# Refining a nanobody against a flavodoxin-like domain

The target is a flavodoxin-like domain-containing protein from Dikarya.

Target sequence: MSIFRLVTVNTTPERAKRLIGRVAEGVKDRYTIVHAANADNIDDVKPTLEREQPDVLFTASMWTPEQAQEIVTIAKQTVPGIKTFSIPYGLHNERGPDAIVEFITENLPNILGPGTRSGL

Starting nanobody, numbered sequentially along the chain: QVQLQESGGGLVQPGGSLRLSCAASGRTSSIFAMSWFRQAPGKEREFVAVAFVSDGGTFYADSVQGRFTVSRDDAKNTVYLQMNSLKPEDTAVYYCAIVAGDSSGNFEYYWGQGTQVTVSA

Here is the predicted structure of the unmutated complex.
Amino acid sequence: MSIFRLVTVNTTPERAKRLIGRVAEGVKDRYTIVHAANADNIDDVKPTLEREQPDVLFTASMWTPEQAQEIVTIAKQTVPGIKTFSIPYGLHNERGPDAIVEFITENLPNILGPGTRSGL
Amino acid sequence: QVQLQESGGGLVQPGGSLRLSCAASGRTSSIFAMSWFRQAPGKEREFVAVAFVSDGGTFYADSVQGRFTVSRDDAKNTVYLQMNSLKPEDTAVYYCAIVAGDSSGNFEYYWGQGTQVTVSA
Repeated sequence: MSIFRLVTVNTTPERAKRLIGRVAEGVKDRYTIVHAANADNIDDVKPTLEREQPDVLFTASMWTPEQAQEIVTIAKQTVPGIKTFSIPYGLHNERGPDAIVEFITENLPNILGPGTRSGL
Repeated sequence: QVQLQESGGGLVQPGGSLRLSCAASGRTSSIFAMSWFRQAPGKEREFVAVAFVSDGGTFYADSVQGRFTVSRDDAKNTVYLQMNSLKPEDTAVYYCAIVAGDSSGNFEYYWGQGTQVTVSA
């Protein structure tokens, strides 16, 4: 079973921790997910990625398209080959945290590959 | 790649209406959200409205709630913004922005060149 390390970019670190914890629990039969860190602001993104060298970066729903693109640009320059995943502005406000967990969970095979099925 | 083309901007008097369109082409099967942002001269780009593809949900900025309606035509991969009761403060360049998957498995923002809306007597 492959281990995947994620960094979130979220002004609310405790919310990021709760959301990723729910994702990791929900997919534990297919993936091993580690929430390596959260960057609280754009200035922290580069040093956090240099330190953690994650497989995936998530931009949370509070970022505008310009801010999300800035974060993604930094991420791709800092960790070549990193996967990036931008949560749309407004998703949390419209649908709450459940929708974010669902969005991430449904798209993990596209980001990480099909995963490892448990049981033969 | 997703390509976006906005249209429908123009000059209108206060109290008038306009309908903006944004047509998406290219890799459209992975579009998750279709949204509108706007930028007035000397200001930062701000959120206006979003339509989510999966459940048809919508969300609006407080400043436009009740006056603007976002809608989609799935067959055409097009999002619309119906703008009613327009005010001078709605004057801006309006941008369509979408979140979509790419061939590498990333989910990122794409946006177009914008369309000008001017509300003036």

Every structure and effect described here comes from a computed prediction of the interface, not from measurement.

## 1. Phe52 to Leu

Replacing Phe52 with Leu in CDR2 is predicted to make binding worse than in the starting nanobody, which remains the reference, the best design so far. The phenyl ring rests against the target's Pro88, Gly90, Leu91 and Glu94. The smaller leucine only grazes Pro88 and Leu91, so in this setting it probably leaves the patch underfilled.

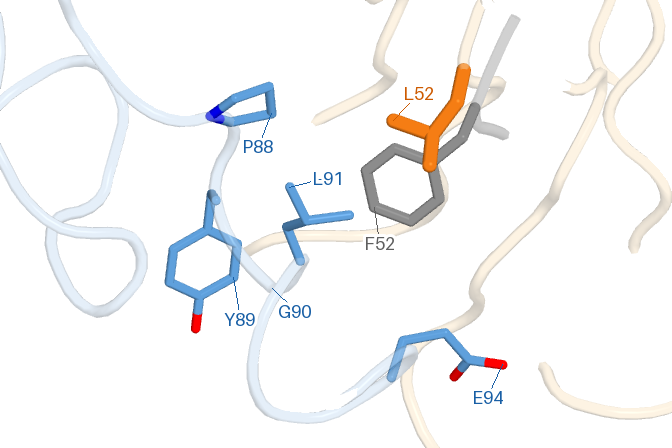
Phe52 to Leu, with the old side chain in gray, the new one in orange, and target residues including Pro88, Leu91 and Glu94 in blue. Only one of the repeated predictions is pictured each time, with dashes for its possible hydrogen bonds; the text goes by what most predictions agree on, which may be fewer bonds.

## 2. Gly105 to Ser

With Gly105 changed to Ser in CDR3, the candidate is expected to be a weaker binder. Glycine lightly brushes the target's Asn110 and Ile111, while serine makes a hydrogen bond to the Asn110 backbone. That gain may be outweighed by the loss of glycine's backbone freedom, or by binder Asp55 now lying near the like-charged target Glu94.

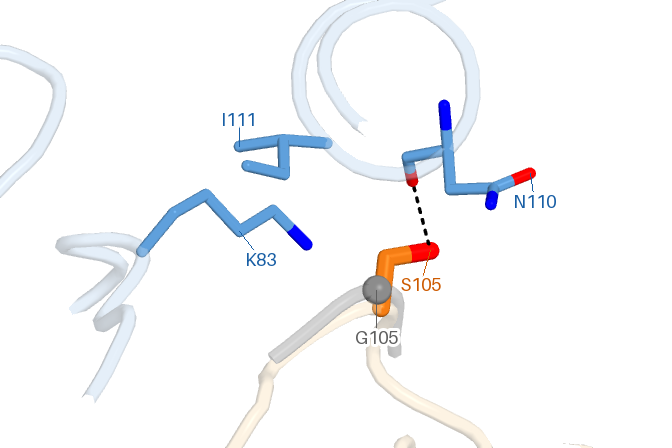
Gly105 to Ser beside target Lys83, Asn110 and Ile111.

## 3. Glu108 to Leu

Changing Glu108 to Leu in CDR3 gives a candidate predicted to bind far worse. Glutamate forms a salt bridge with target Lys76 and a hydrogen bond to Thr84, and leucine trades both for packing against Val72. Binder Asn106 picks up hydrogen bonds to Lys76 and Thr84, but a neutral amide apparently cannot stand in for the carboxylate.

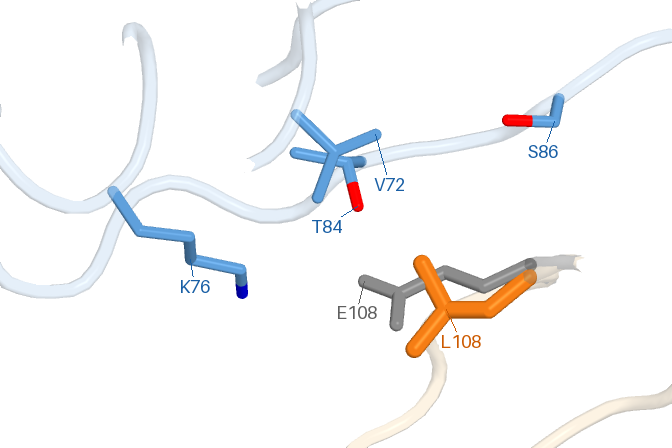
Glu108 to Leu among target Val72, Lys76, Thr84 and Ser86.

## 4. Phe52 to His

A much weaker binder is expected when Phe52 in CDR2 changes to His. Of the phenyl ring's four target partners, histidine keeps only Leu91. Binder Phe32 also leaves target Pro88 and Leu91 and picks up Asn107. The smaller, more polar ring seems a poor match for this largely nonpolar patch.

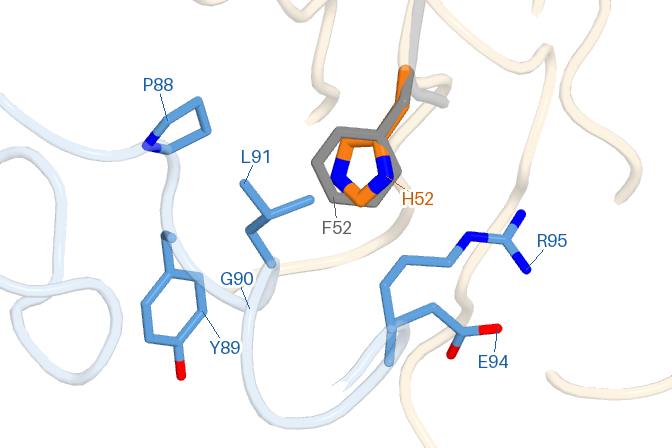
Phe52 to His near target Pro88, Gly90, Leu91 and Glu94.

## 5. Asn106 to Arg

The CDR3 replacement Asn106 to Arg is predicted to make binding far worse. Asparagine donates a hydrogen bond to the backbone of Thr84, in a target strand. A long, charged side chain may not fit there, but this candidate cannot be placed reliably on the target, so its contacts are unknown.

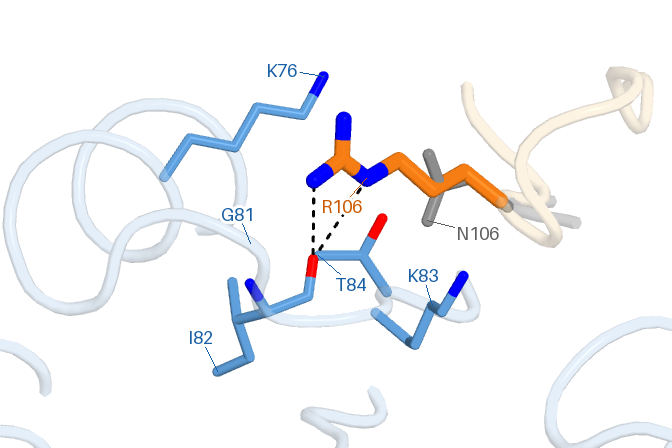
Asn106 to Arg with target Lys76, Lys83 and Thr84.

## 6. Gly105 to Asp

This candidate changes Gly105 to Asp in CDR3 and is predicted to bind worse. Aspartate skims the target's Lys83, Thr84, Asn110 and Ile111 without forming a salt bridge, and binder Asn106 gains a hydrogen bond to Thr84. These contacts do not explain the loss, though the similar result with serine suggests that the loop prefers glycine's flexibility.

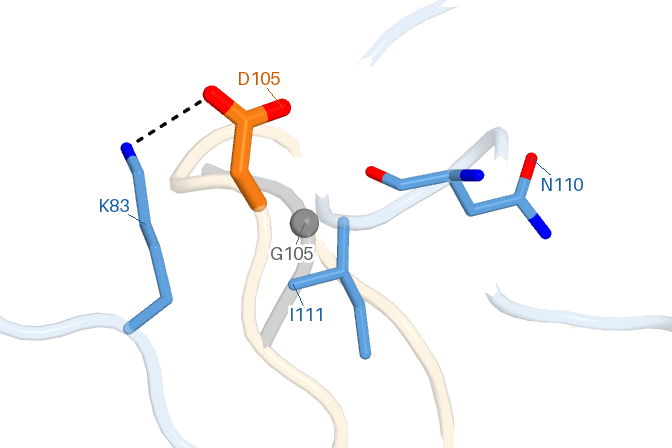
Gly105 to Asp beside target Lys83, Asn110 and Ile111.

## 7. Val99 to Met

Changing Val99 to Met in CDR3 is expected to give a weaker binder. Methionine keeps valine's contact with target Pro88 and also reaches Phe103. Elsewhere, binder Asn106 meets target Lys83, while binder Phe59 loses target Glu94. Accommodating a long, flexible side chain may cost more than its added contact returns.

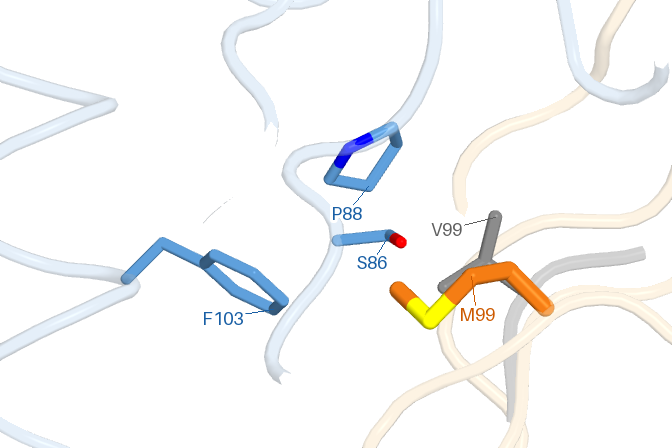
Val99 to Met near target Ser86, Pro88 and Phe103.

## 8. Ala97 to Ile

With Ala97 changed to Ile at the base of CDR3, the candidate is predicted to bind better. Alanine's methyl group scarcely reaches Pro65, in a target helix, whereas isoleucine sits against the proline ring. The larger hydrophobic group probably fills spare room around Pro65, which binder Phe37, Tyr109 and Trp111 also contact. This candidate becomes the reference.

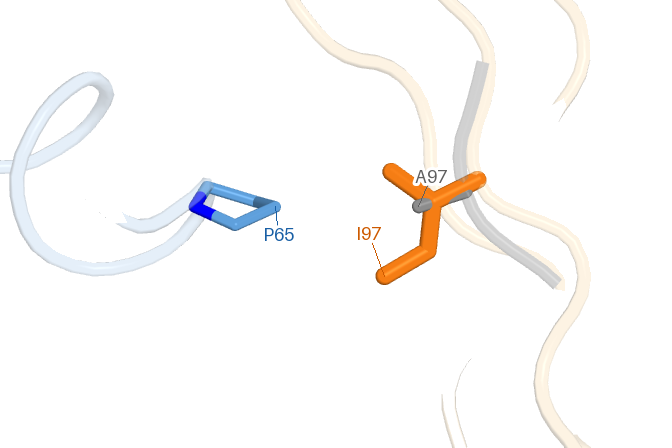
Ala97 to Ile next to target Pro65.

## 9. Phe107 to Arg

Predicted binding is far worse after changing Phe107 to Arg in CDR3. In the reference, this residue's backbone hydrogen-bonds to the target strand at Thr84 and Ser86, while its ring lies against Phe85 and Asn107. The arginine candidate has no dependable modelled arrangement. Plausibly, a charge on this partly aromatic surface disrupts both the packing and the strand pairing.

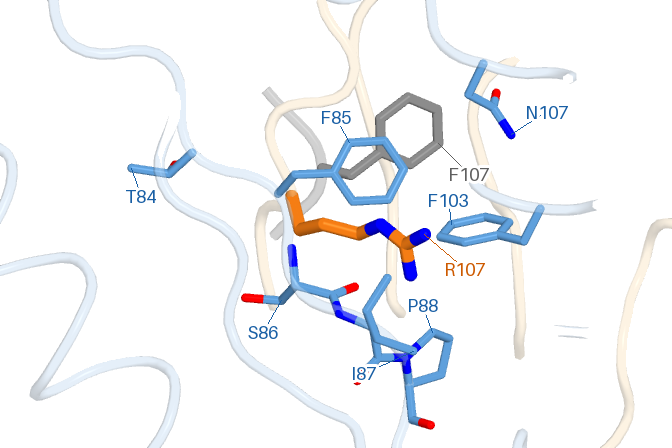
Phe107 to Arg, overlaid on the earlier design's pose, with target Thr84, Phe85, Ser86 and Asn107.

## 10. Tyr109 to Asn

The candidate carrying Tyr109 to Asn in CDR3 is expected to be a much weaker binder. Tyrosine fits against the target's Pro65, Ala68 and Ser86 and hydrogen-bonds to the backbone of Tyr89. Asparagine retains only Pro65, probably because it is too short to span the site. A new contact between binder Asp55 and target Arg95 does not compensate.

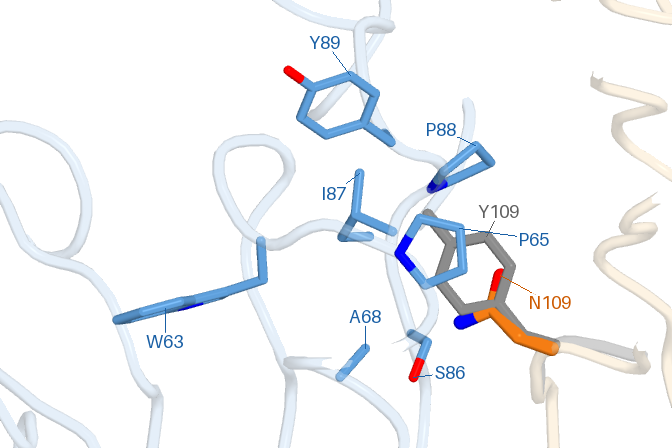
Tyr109 to Asn among target Pro65, Ala68, Ser86 and Tyr89.

## 11. Val99 to Ile

Changing Val99 to Ile in CDR3 yields a candidate predicted to bind worse. Isoleucine preserves the contact with target Pro88 and adds Ser86, so the contacts offer no clear cause. Since methionine also fares worse, room at this position may be limited.

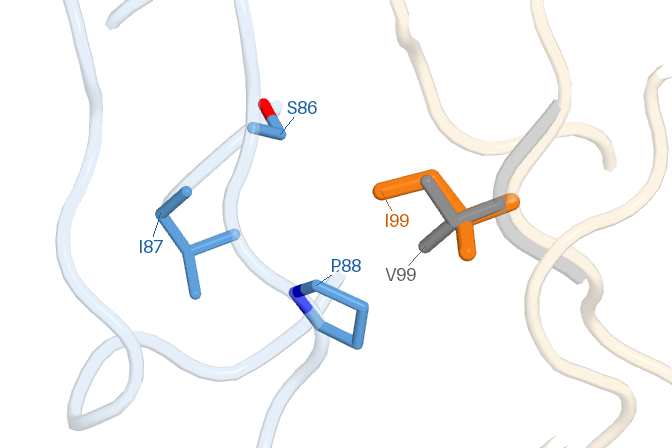
Val99 to Ile near target Ser86, Ile87 and Pro88.

## 12. Val50 to Trp

A weaker binder is expected from Val50 to Trp in CDR2. Valine hardly reaches target Tyr89, while tryptophan hydrogen-bonds to that residue's backbone and presses against Pro88. However, binder Ala33 loses its own contact with Pro88, suggesting that the bulky indole displaces existing packing.

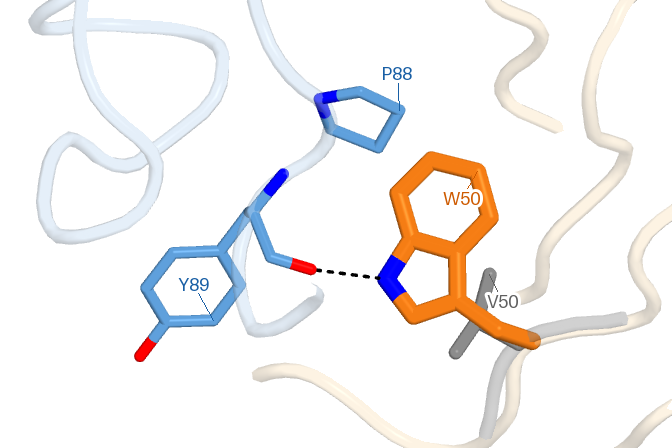
Val50 to Trp beside target Pro88 and Tyr89.

## 13. Phe32 to Ile

The CDR1 replacement Phe32 to Ile is expected to produce a stronger binder. Both side chains contact the target's Pro88 and Phe103, but isoleucine exchanges Leu91 for Phe85. Its compact, branched shape may suit this hydrophobic cluster better, even though binder Phe107 loses contact with target Asn107. The reference now carries Ile32 and Ile97.

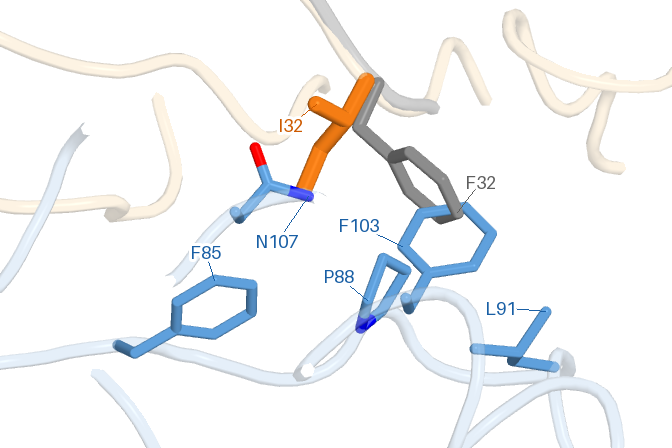
Phe32 to Ile among target Phe85, Pro88, Leu91 and Phe103.

## 14. Phe52 to Leu

Made in the current reference, Phe52 to Leu in CDR2 gives a candidate predicted to bind better. Leucine gives up the ring's packing against target Pro88, Gly90, Leu91 and Glu94 and settles on Phe103. Binder Ile32, Ala33 and Phe47 gain contacts with target Asn107, Phe103 and Gly90, respectively. Meanwhile, binder Asp55 loses its salt bridge to target Arg95, and binder Phe59 and Val99 part from target Gly90 and Pro88, respectively.

The same replacement is unfavorable in candidate 1, which lacks Ile32 and Ile97. Ile32 shares this patch and may let the loops repack around leucine, but no candidate separates its influence from that of Ile97. Leu52 joins the reference, showing that a rejected replacement can merit another try once its surroundings change.

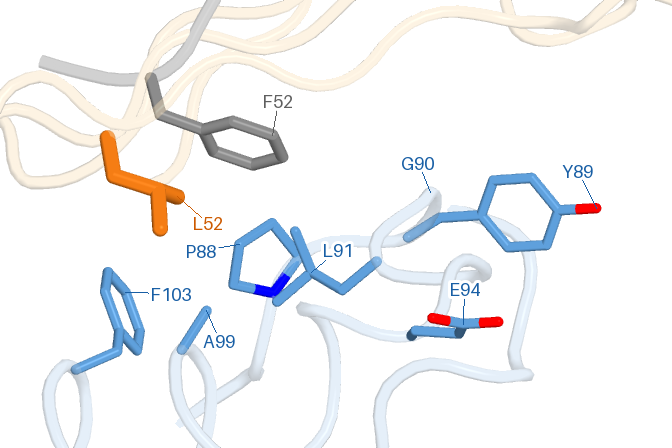
Phe52 to Leu near target Pro88, Leu91, Ala99 and Phe103.

## 15. Tyr109 to Gly

With Tyr109 changed to Gly in CDR3, binding is predicted to be far worse. The packing against target Pro65, Ala68 and Ser86 disappears along with the hydrogen bond to Tyr89, leaving only a faint touch on Gln69. As with asparagine, the likely cause is the absence of a ring that both fills the site and positions a hydroxyl group.

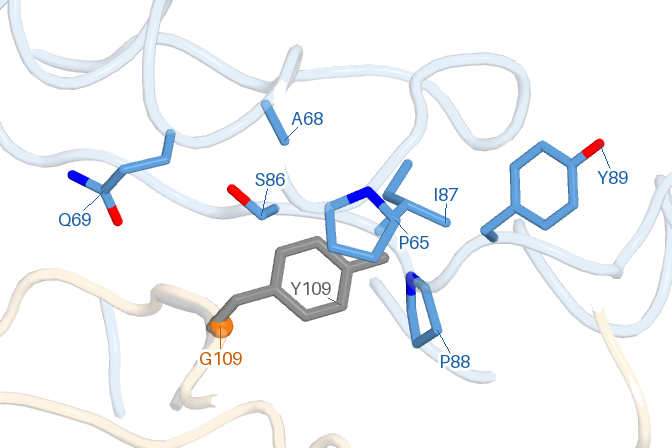
Tyr109 to Gly among target Pro65, Ala68, Gln69, Ser86 and Tyr89.

## What this target wants from a binder

The best design overall is candidate 14, which combines Phe32 to Ile, Phe52 to Leu and Ala97 to Ile. It is predicted to bind far better than the starting nanobody, and its interface is modelled with confidence.

Final sequence: QVQLQESGGGLVQPGGSLRLSCAASGRTSSIIAMSWFRQAPGKEREFVAVALVSDGGTFYADSVQGRFTVSRDDAKNTVYLQMNSLKPEDTAVYYCIIVAGDSSGNFEYYWGQGTQVTVSA

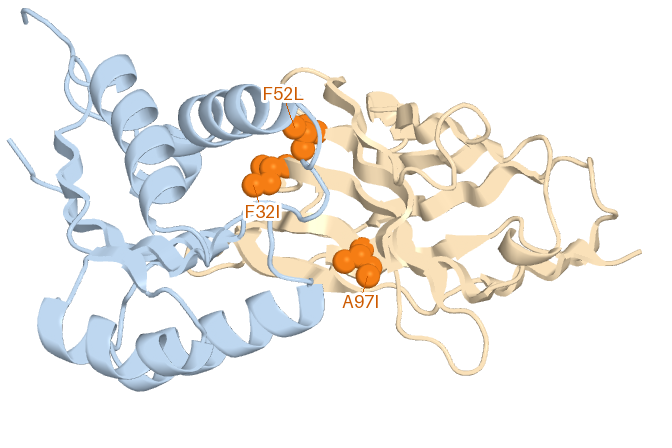
The whole final complex, with the target in pale blue, the binder in pale orange and the side chains that differ from the start as orange spheres.

The predictions favor a CDR3 anchored along the target strand from Lys83 to Ser86. Binder Asn106 supplies a short amide for the Thr84 backbone, and Phe107 pairs with the strand while laying its ring on Phe85. Binder Glu108 offers a carboxylate to Lys76 and Thr84, and Tyr109 spans the space from Pro65 to the Tyr89 backbone. Every replacement tried at these four positions carries a large predicted penalty.

Around that anchor, the predictions favor medium-sized aliphatic side chains: binder Ile97 on target Pro65, Ile32 on target Phe85 and Phe103, and, with both isoleucines present, Leu52 on target Phe103. They disfavor histidine at binder position 52, tryptophan at 50, larger side chains at Val99, and serine or aspartate in place of Gly105. Several of those replacements add contacts, so each new contact should be weighed against the packing and loop shape it may disturb.